User: Which surface does this nanobody cover on its target, the bacterial UPF0102 protein KC871_01170? Here are the starting sequences.

Target: MNTTQVGRQAEQAAVQWLLQNGYQIIDQNWQTRWCEIDIITKKANVIFFVEVRYRRNDAWGDGIDSITPRKLQQMQFAAELWLTQAKWSHDASLCAMAVAGQPPVVSAFIEL

Nanobody: QVKLQQSGGGLVQPGGSLRLSCAASESIFTNSMVGWYRQAPGNQRELVATILSTGEAVYADSVKGRFTISRDNAKNTVYLQMNNLEPGDTAVYYCNLKRLLRTARFRAYWGQGTQVTVSS

Here is the predicted structure of the unmutated complex.
């Protein structure tokens, strides 16, 4: 299974978890020339910007603990652009979701 | 908590200029995006211009080249300089602040609104 296929499976697992936990999917893989957001989702009138991190096994891959200050700034910038374009008037949150294994399973969802 | 006090606006002829101000009750220069929206009667509120937390300004296509957004961090104030005004710019203009809190939440705040009327 190549990297692109694994990434899609991890994101599919993330979306399913969100749906099962009462979130509404607003958009996936939102992109501009400057930035991207993996999943944009909504619950209780709050927008959640979700960064999906996948590990192939417990010894390898990107996890939530690897979100650097620089990555957080990039996530903030992307969120601000989306909020501006969508004219969202309520609260929003920056989040990360950890997905691991084969088949991919969500192991954590946290507000950053 | 954060209060936004707007000033400026009024009646102007087409081709004229106005400057809007929005003063915040506390420092807003970091981790915040601040800008202006407008709403004409019967229309949805629309983006005019905003300054992102990076300092980058974003403008609606309809106002590019005519409007300039700026901020004075020492005065906790954001400005909208509006030049070459057209009747289509007639609206109530609202200052908007979205602040990223330490909990990674964006909290939105709005000013009270300022009427701008462009008529021949």
């Amino acid at each position: 299974m190549n990297t692109t296929q694994v990434g899609r499976q991890a994101e599919q697992a993330a979306v399913q978890w969100l749906l099962q936990n009462g979130y509404q999917i607003i958009d996936q893989n939102w992109q501009t020339r400057w930035c991207e957001i993996d999943i944009i989702t909504k619950k209780a009138n709050v927008i959640f910007f979700v960064e999906v991190r996948y590990r192939r096994n417990d010894a390898w891959g990107d996890g939530i603990d690897s979100i650097t200050p620089r990555k957080l700034q990039q996530m903030q910038f992307a969120a601000e652009l989306w909020l501006t374009q969508a004219k969202w008037s309520h609260d929003a949150s920056l989040c990360a979701m950890a997905v691991a294994g084969q088949p991919p399973v969500v192991s954590a969802f946290i507000e950053l | 908590q954060v209060k936004l006090q707007q000033s400026g606006g009024g009646l102007v002829q087409p081709g004229g200029s106005l400057r809007l101000s929005c003063a915040a009750s506390e420092s807003i220069f970091t981790n915040s995006m601040v800008g202006w929206y407008r709403q004409a009667p019967g229309n949805q509120r629309e983006l005019v211009a905003t300054i992102l937390s990076t300092g980058e300004a974003v403008y609606a296509d309809s106002v590019k080249g005519r409007f300039t957004i700026s901020r004075d961090n020492a005065k906790n104030t954001v400005y909208l300089q509006m030049n070459n005004l057209e009747p289509g710019d007639t609206a109530v203009y609202y200052c908007n602040l979205k602040r990223l809190l330490r909990t990674a939440r964006f909290r939105a705040y709005w000013g009270q609104g300022t009427q701008v009327t462009v008529s021949s």

Expert: It covers one face of a helix, from target Q76 to T84, the following loop and strand through L94, and the C-terminal E111 and L112. Numbering is sequential along each chain, without an antibody scheme. The structures are computed, and every effect on binding is a prediction drawn from a model's assessment of the interface, not a measurement. Each step mutates the parent, the best nanobody so far.

User: What does L52Y/L100S do? L52 in CDR2 rests on target F77, E80 and L81, and L100 in CDR3 on target Q76.

Expert: It scores far below the parent, and the model finds no reliable placement. Tyrosine may crowd the helix, or serine may leave Q76 uncovered. The parent stays.

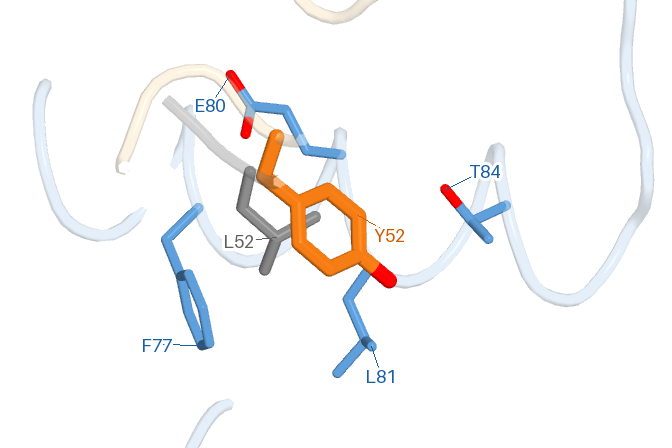
L52Y near target F77, E80, L81 and T84, with the old side chain gray, the new one orange and target residues blue. In every panel, a dashed line is a polar contact in that particular model; the text follows the consensus of the predictions, so the two can differ.

User: And L52M/L100V/F106V? F106 in CDR3 lies against target A79, E80, L83, A92 and L94, with a backbone hydrogen bond to A92.

Expert: This ranks lower. M52 and V100 keep the leucines' contacts and binder A104 gains target L94, but V106 retains only A92. Valine is probably too short to span from strand to helix.

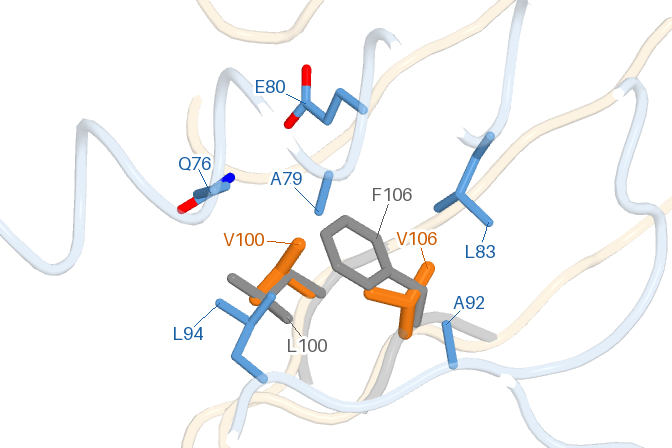
F106V and L100V with target Q76, A79, E80, L83, A92 and L94.

User: What about L52Q/S53D? Beside L52, binder S53 hydrogen-bonds to target Q76 and E80.

Expert: The pair is predicted to be very damaging, leaving the docking uncertain. Aspartate would bring negative charge up to E80, though glutamine could also suit the greasy patch poorly.

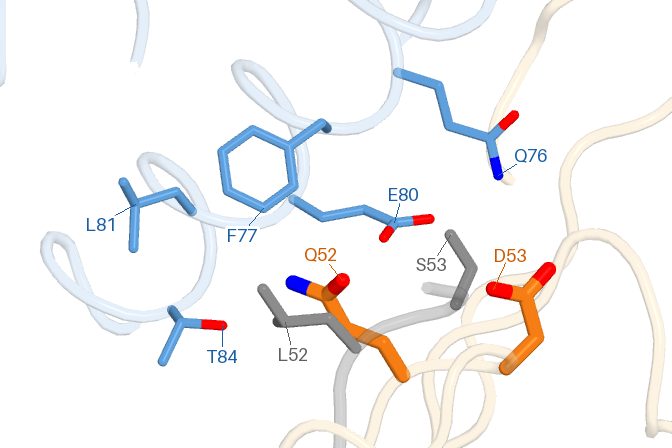
L52Q and S53D with target Q76, F77, E80, L81 and T84.

User: How does E56L/F106Y fare? E56 in CDR2 only grazes target F77, while F106 spans helix and strand.

Expert: It comes out ahead in the prediction and becomes the parent. Y106 stays on target A92 and L94 and adds a hydrogen bond to E80. L56 has no lasting contact, binder A104 gains target L94, and binder L47 leaves target T84. The new hydroxyl plausibly helps, but so might removing an acid near E80.

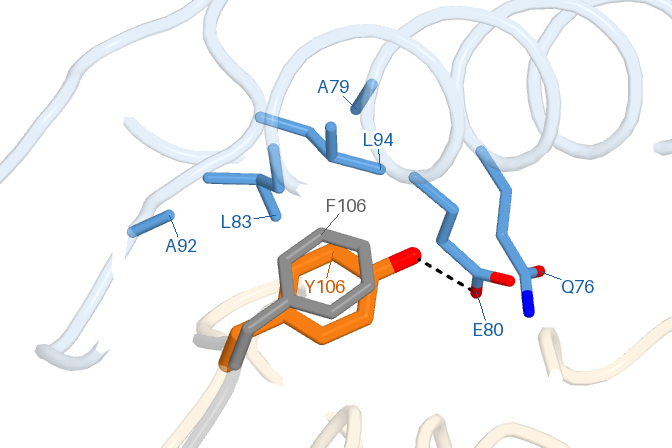
F106Y with target Q76, A79, E80, L83, A92 and L94.

User: Next is M33Q/R105N. M33 in CDR1 leans on target E80 and L83, and R105 in this parent brushes target V46, D91, A92, S93 and E111.

Expert: It ranks much lower, with no dependable complex. Losing hydrophobic cover over L83 or positive charge near the acids could be responsible.

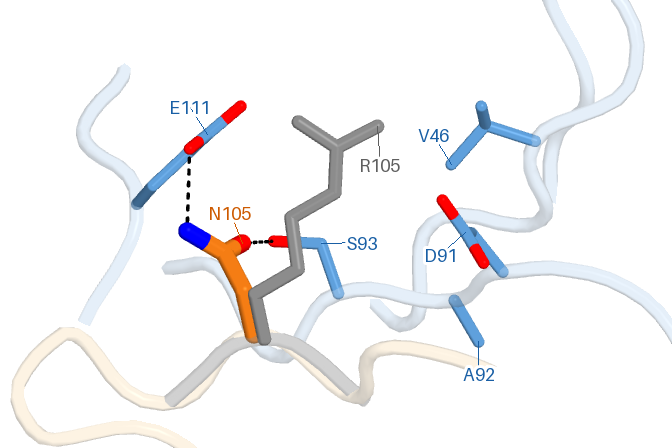
R105N with target V46, D91, A92, S93 and E111.

User: And S53R/N96S/R102W? S53 bonds to target Q76 and E80, while in CDR3, N96 skims target S89 and R102 skims target L112.

Expert: The variant falls far behind in the prediction and has no clear binding mode. Arginine complements E80 in charge, but may not fit where serine sits.

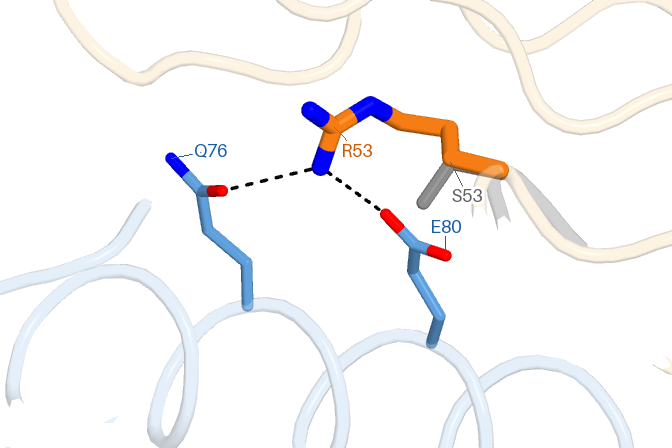
S53R with target Q76 and E80.

User: What of S53K/R102K/Y106L, which also replaces the ring bonded to target E80?

Expert: It scores well below the parent, without a trustworthy pose. Two hydroxyls that engage E80 disappear together, which may explain it.

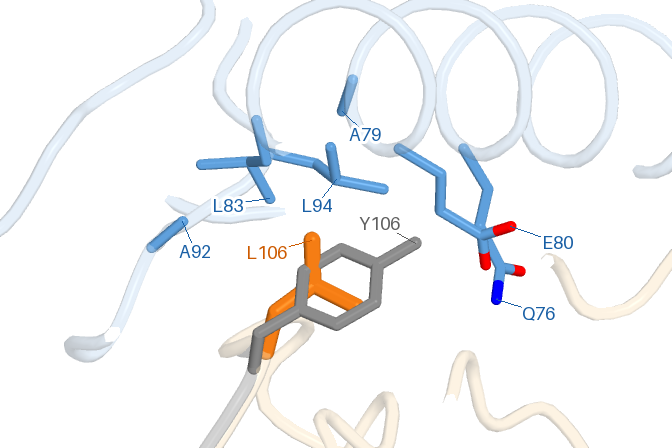
Y106L with target Q76, A79, E80, L83, A92 and L94.

User: Then M33S/T103Y/A108K? M33 covers target E80 and L83, and T103 grazes target E111 and L112. A108 touches target H90 and bonds to D91 through its backbone.

Expert: These are predicted to be highly damaging, and the placement is unreliable. Lysine may be too long beside the loop, though shrinking M33 or enlarging T103 could matter as much.

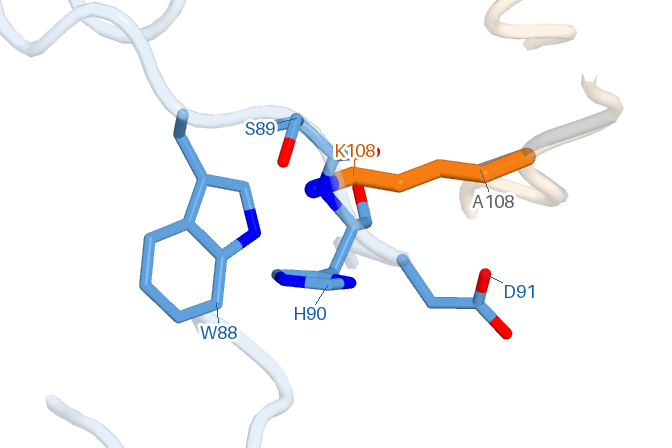
A108K, laid onto the parent's pose, with target W88, S89, H90 and D91.

User: How about L52T/R102K? L52 now rests only on target E80, and R102 just reaches target L112.

Expert: The pair is predicted to be tolerated, ranking level with the parent, which stays. Both contacts persist, although binder T54 loses target F77. Position 52 apparently need not be leucine, and R102K seems unlikely to explain the earlier S53K/R102K/Y106L result.

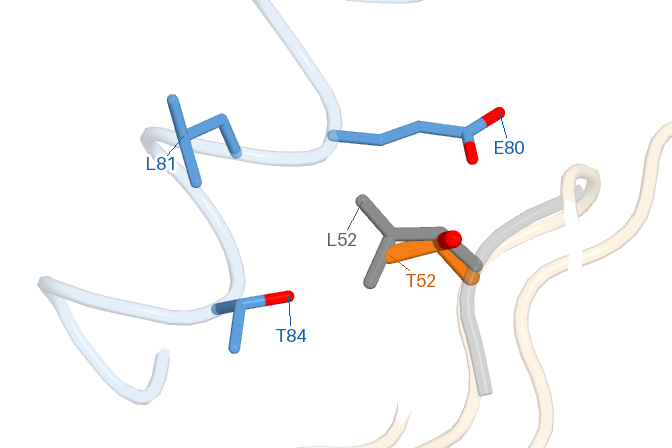
L52T with target E80, L81 and T84.

User: What happens with K98L/L100F/A108S? K98 in CDR3 bonds to the backbone of target W88 and touches S89. L100 meets target Q76, and A108 lies along target H90 and D91.

Expert: This scores above the parent and replaces it. F100 reaches target L94 as well as Q76, and S108 adds a hydrogen bond to the target S89 backbone. L98 sits loosely by the loop and target L83, while binder Y106 trades target L94 for L83. Fuller packing and the new bond may outweigh the lost lysine bond, but no mutation is isolated.

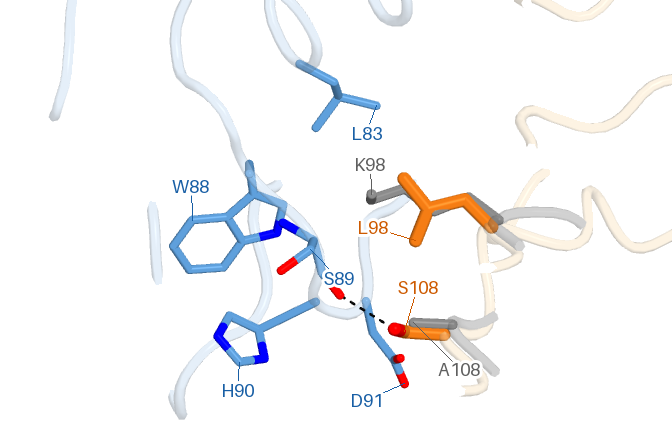
A108S and K98L with target L83, W88, S89, H90 and D91.

User: And F100Q/Y106D/S108R? The two rings cover target Q76, E80, L83, A92 and L94, and S108 holds the loop.

Expert: It ranks far lower, with no credible docking. It removes both rings, puts an acid near E80 and may crowd the loop.

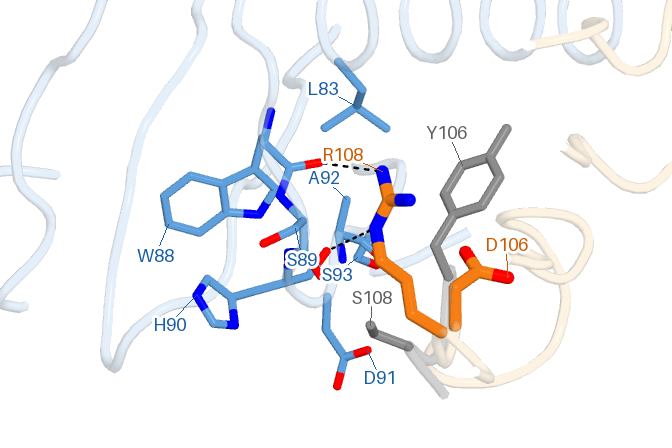
Y106D and S108R with target L83, W88, S89, H90, D91, A92 and S93.

User: What about N31P/A104S/Y106W? N31 in CDR1 hydrogen-bonds to target Q76, and Y106 to target E80. A104 pairs backbones with target L94 and touches L112.

Expert: It comes out behind in the prediction. S104 keeps alanine's contacts and W106 spreads further, reaching target F49 and S93, but the bonds from 31 to Q76 and from 106 to E80 are gone. Extra surface apparently does not compensate.

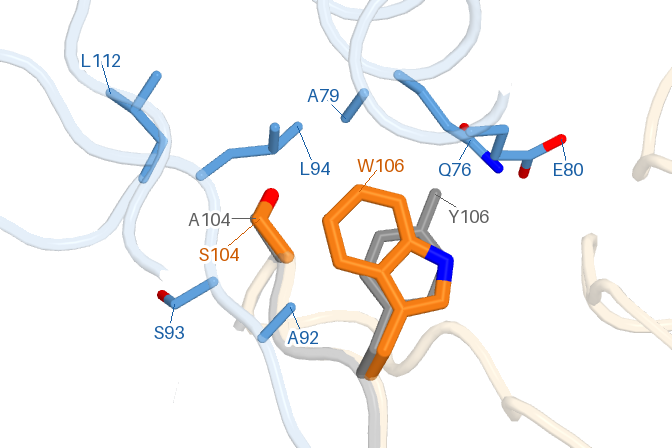
Y106W and A104S with target Q76, A79, E80, A92, S93, L94 and L112.

User: And N31L/S108A, where the old side chains bond to target Q76 and the target S89 backbone?

Expert: That scores below the parent. Neither replacement can make those hydrogen bonds, the likely cost. Binder L98 also settles against target S89, while binder L47 leaves target K87.

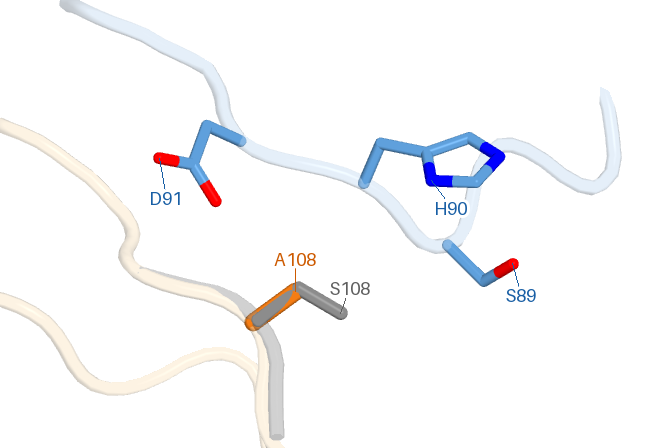
S108A with target S89, H90 and D91.

User: How does S53T/R102K/Y106L do? S53 and Y106 both engage target E80, and R102 grazes target L112.

Expert: The prediction puts it far behind, with the pose unresolved. Threonine keeps a hydroxyl, so its extra methyl or the missing ring at 106 may be the trouble.

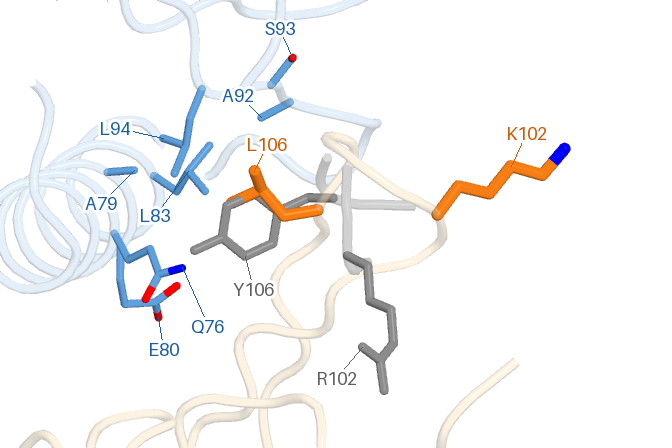
Y106L and R102K with target Q76, A79, E80, L83, A92, S93 and L94.

User: What of S53A/R105E? S53 bonds to target Q76 and E80, and R105 forms a salt bridge with target E111.

Expert: It is predicted to be severely damaging. A53 keeps only its backbone bond to E80, binder N31 loses Q76, and E105 faces the like-charged E111. Lost bonds and repulsion probably both contribute, despite binder L52 regaining target F77.

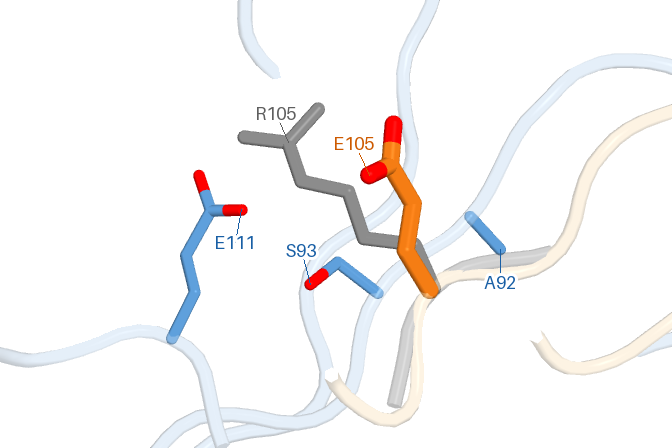
R105E with target A92, S93 and E111.

User: And F100S/R105A/S108Y? These positions meet target Q76 and L94, target E111, and the target loop, respectively.

Expert: The result ranks much lower, and no convincing complex emerges. Lost packing, a lost salt bridge and bulk against the loop are all plausible causes.

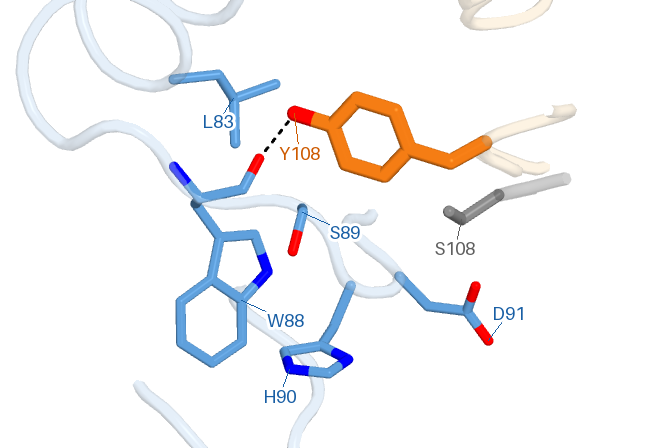
S108Y with target L83, W88, S89, H90 and D91.

User: What does N31P/R102Y do? N31 bonds to target Q76, and R102 lightly touches target L112.

Expert: It scores below the parent. P31 merely brushes Q76, and Y102 finds no stable partner. As with the other replacements at 31, the missing hydrogen bond is a reasonable suspect.

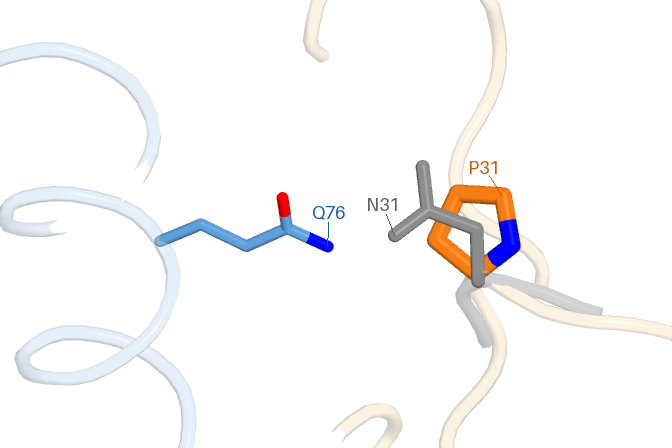
N31P with target Q76.

User: How about I28V/R102P/R107K? I28 in CDR1 has no regular target contact, R102 skims target L112, and R107 forms a salt bridge with target D91.

Expert: This is predicted to be advantageous and becomes the parent. K107 keeps the salt bridge, P102 still skims L112, and V28 stays clear. The contacts do not explain the gain, though proline might stiffen CDR3.

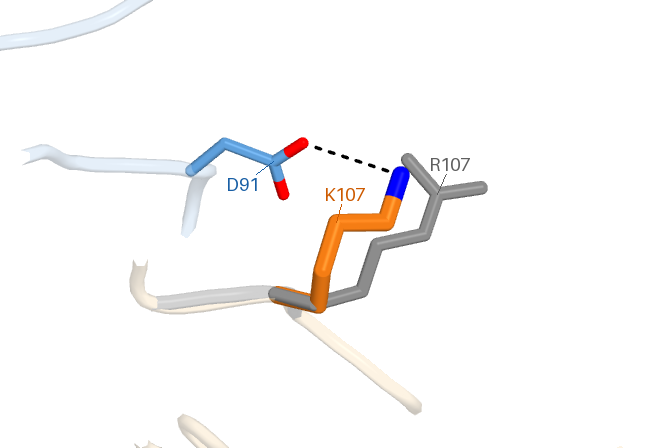
R107K with target D91.

User: And N31I/L98S/F100W? N31 bonds to target Q76, L98 lies loosely by the target loop, and F100 covers target Q76 and L94.

Expert: It comes out far behind in the prediction. W100 touches more of the target and bonds to E80, but I31 and S98 lose contact. Binder Y106 loses its E80 bond, and binder M33 and L47 leave target L83 and K87. The larger ring may displace its neighbours.

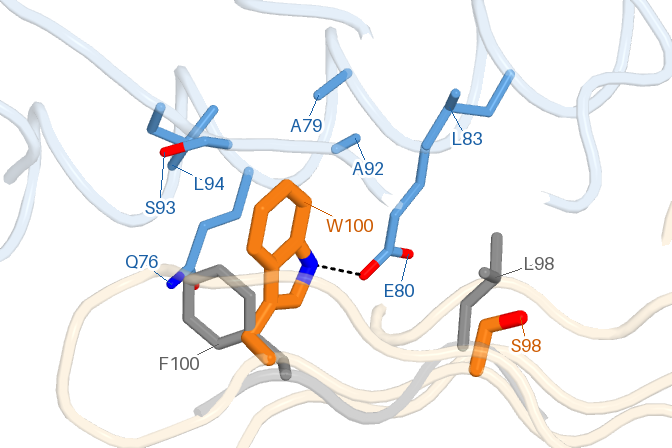
F100W and L98S with target Q76, A79, E80, L83, A92, S93 and L94.

User: Which design is best overall?

Expert: The one carrying I28V/E56L/K98L/L100F/R102P/F106Y/R107K/A108S, which ranks far higher than the start and has a confidently predicted interface.

Its sequence: QVKLQQSGGGLVQPGGSLRLSCAASESVFTNSMVGWYRQAPGNQRELVATILSTGLAVYADSVKGRFTISRDNAKNTVYLQMNNLEPGDTAVYYCNLLRFLPTARYKSYWGQGTQVTVSS

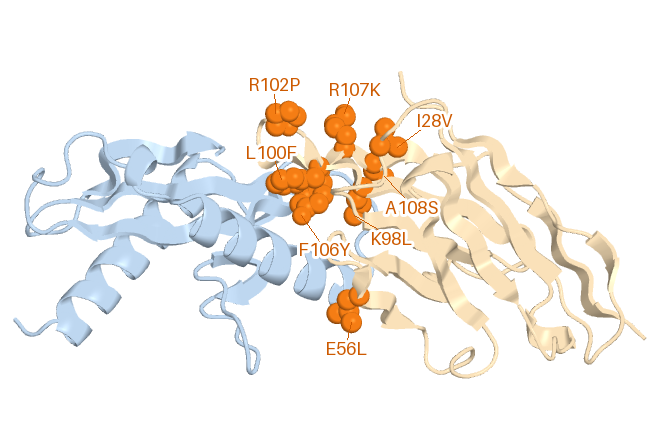
The final complex, with the target pale blue, the binder pale orange and side chains changed from the start as orange spheres.

User: What does this target want from a binder?

Expert: On the helix, the predictions favor hydrogen bonds from binder N31 and S53 to target Q76, and from binder S53 and Y106 to target E80. They favor hydrophobic cover from binder M33, F100 and Y106 over target L83, A92 and L94. Along the strand, they keep binder 104 and 106 paired by backbone with target L94 and A92, and positive side chains at binder 105 and 107 facing target E111 and D91. A small serine at 108 suits the loop, while 52 and 102 allow some variety.

They disfavor replacing N31 or S53, acids facing the target's acids, non-aromatic residues at 106 and bulk at 108. Tryptophan at 100 or 106 adds contacts, yet those variants rank lower. Because every step combines mutations, each single-position preference remains an inference.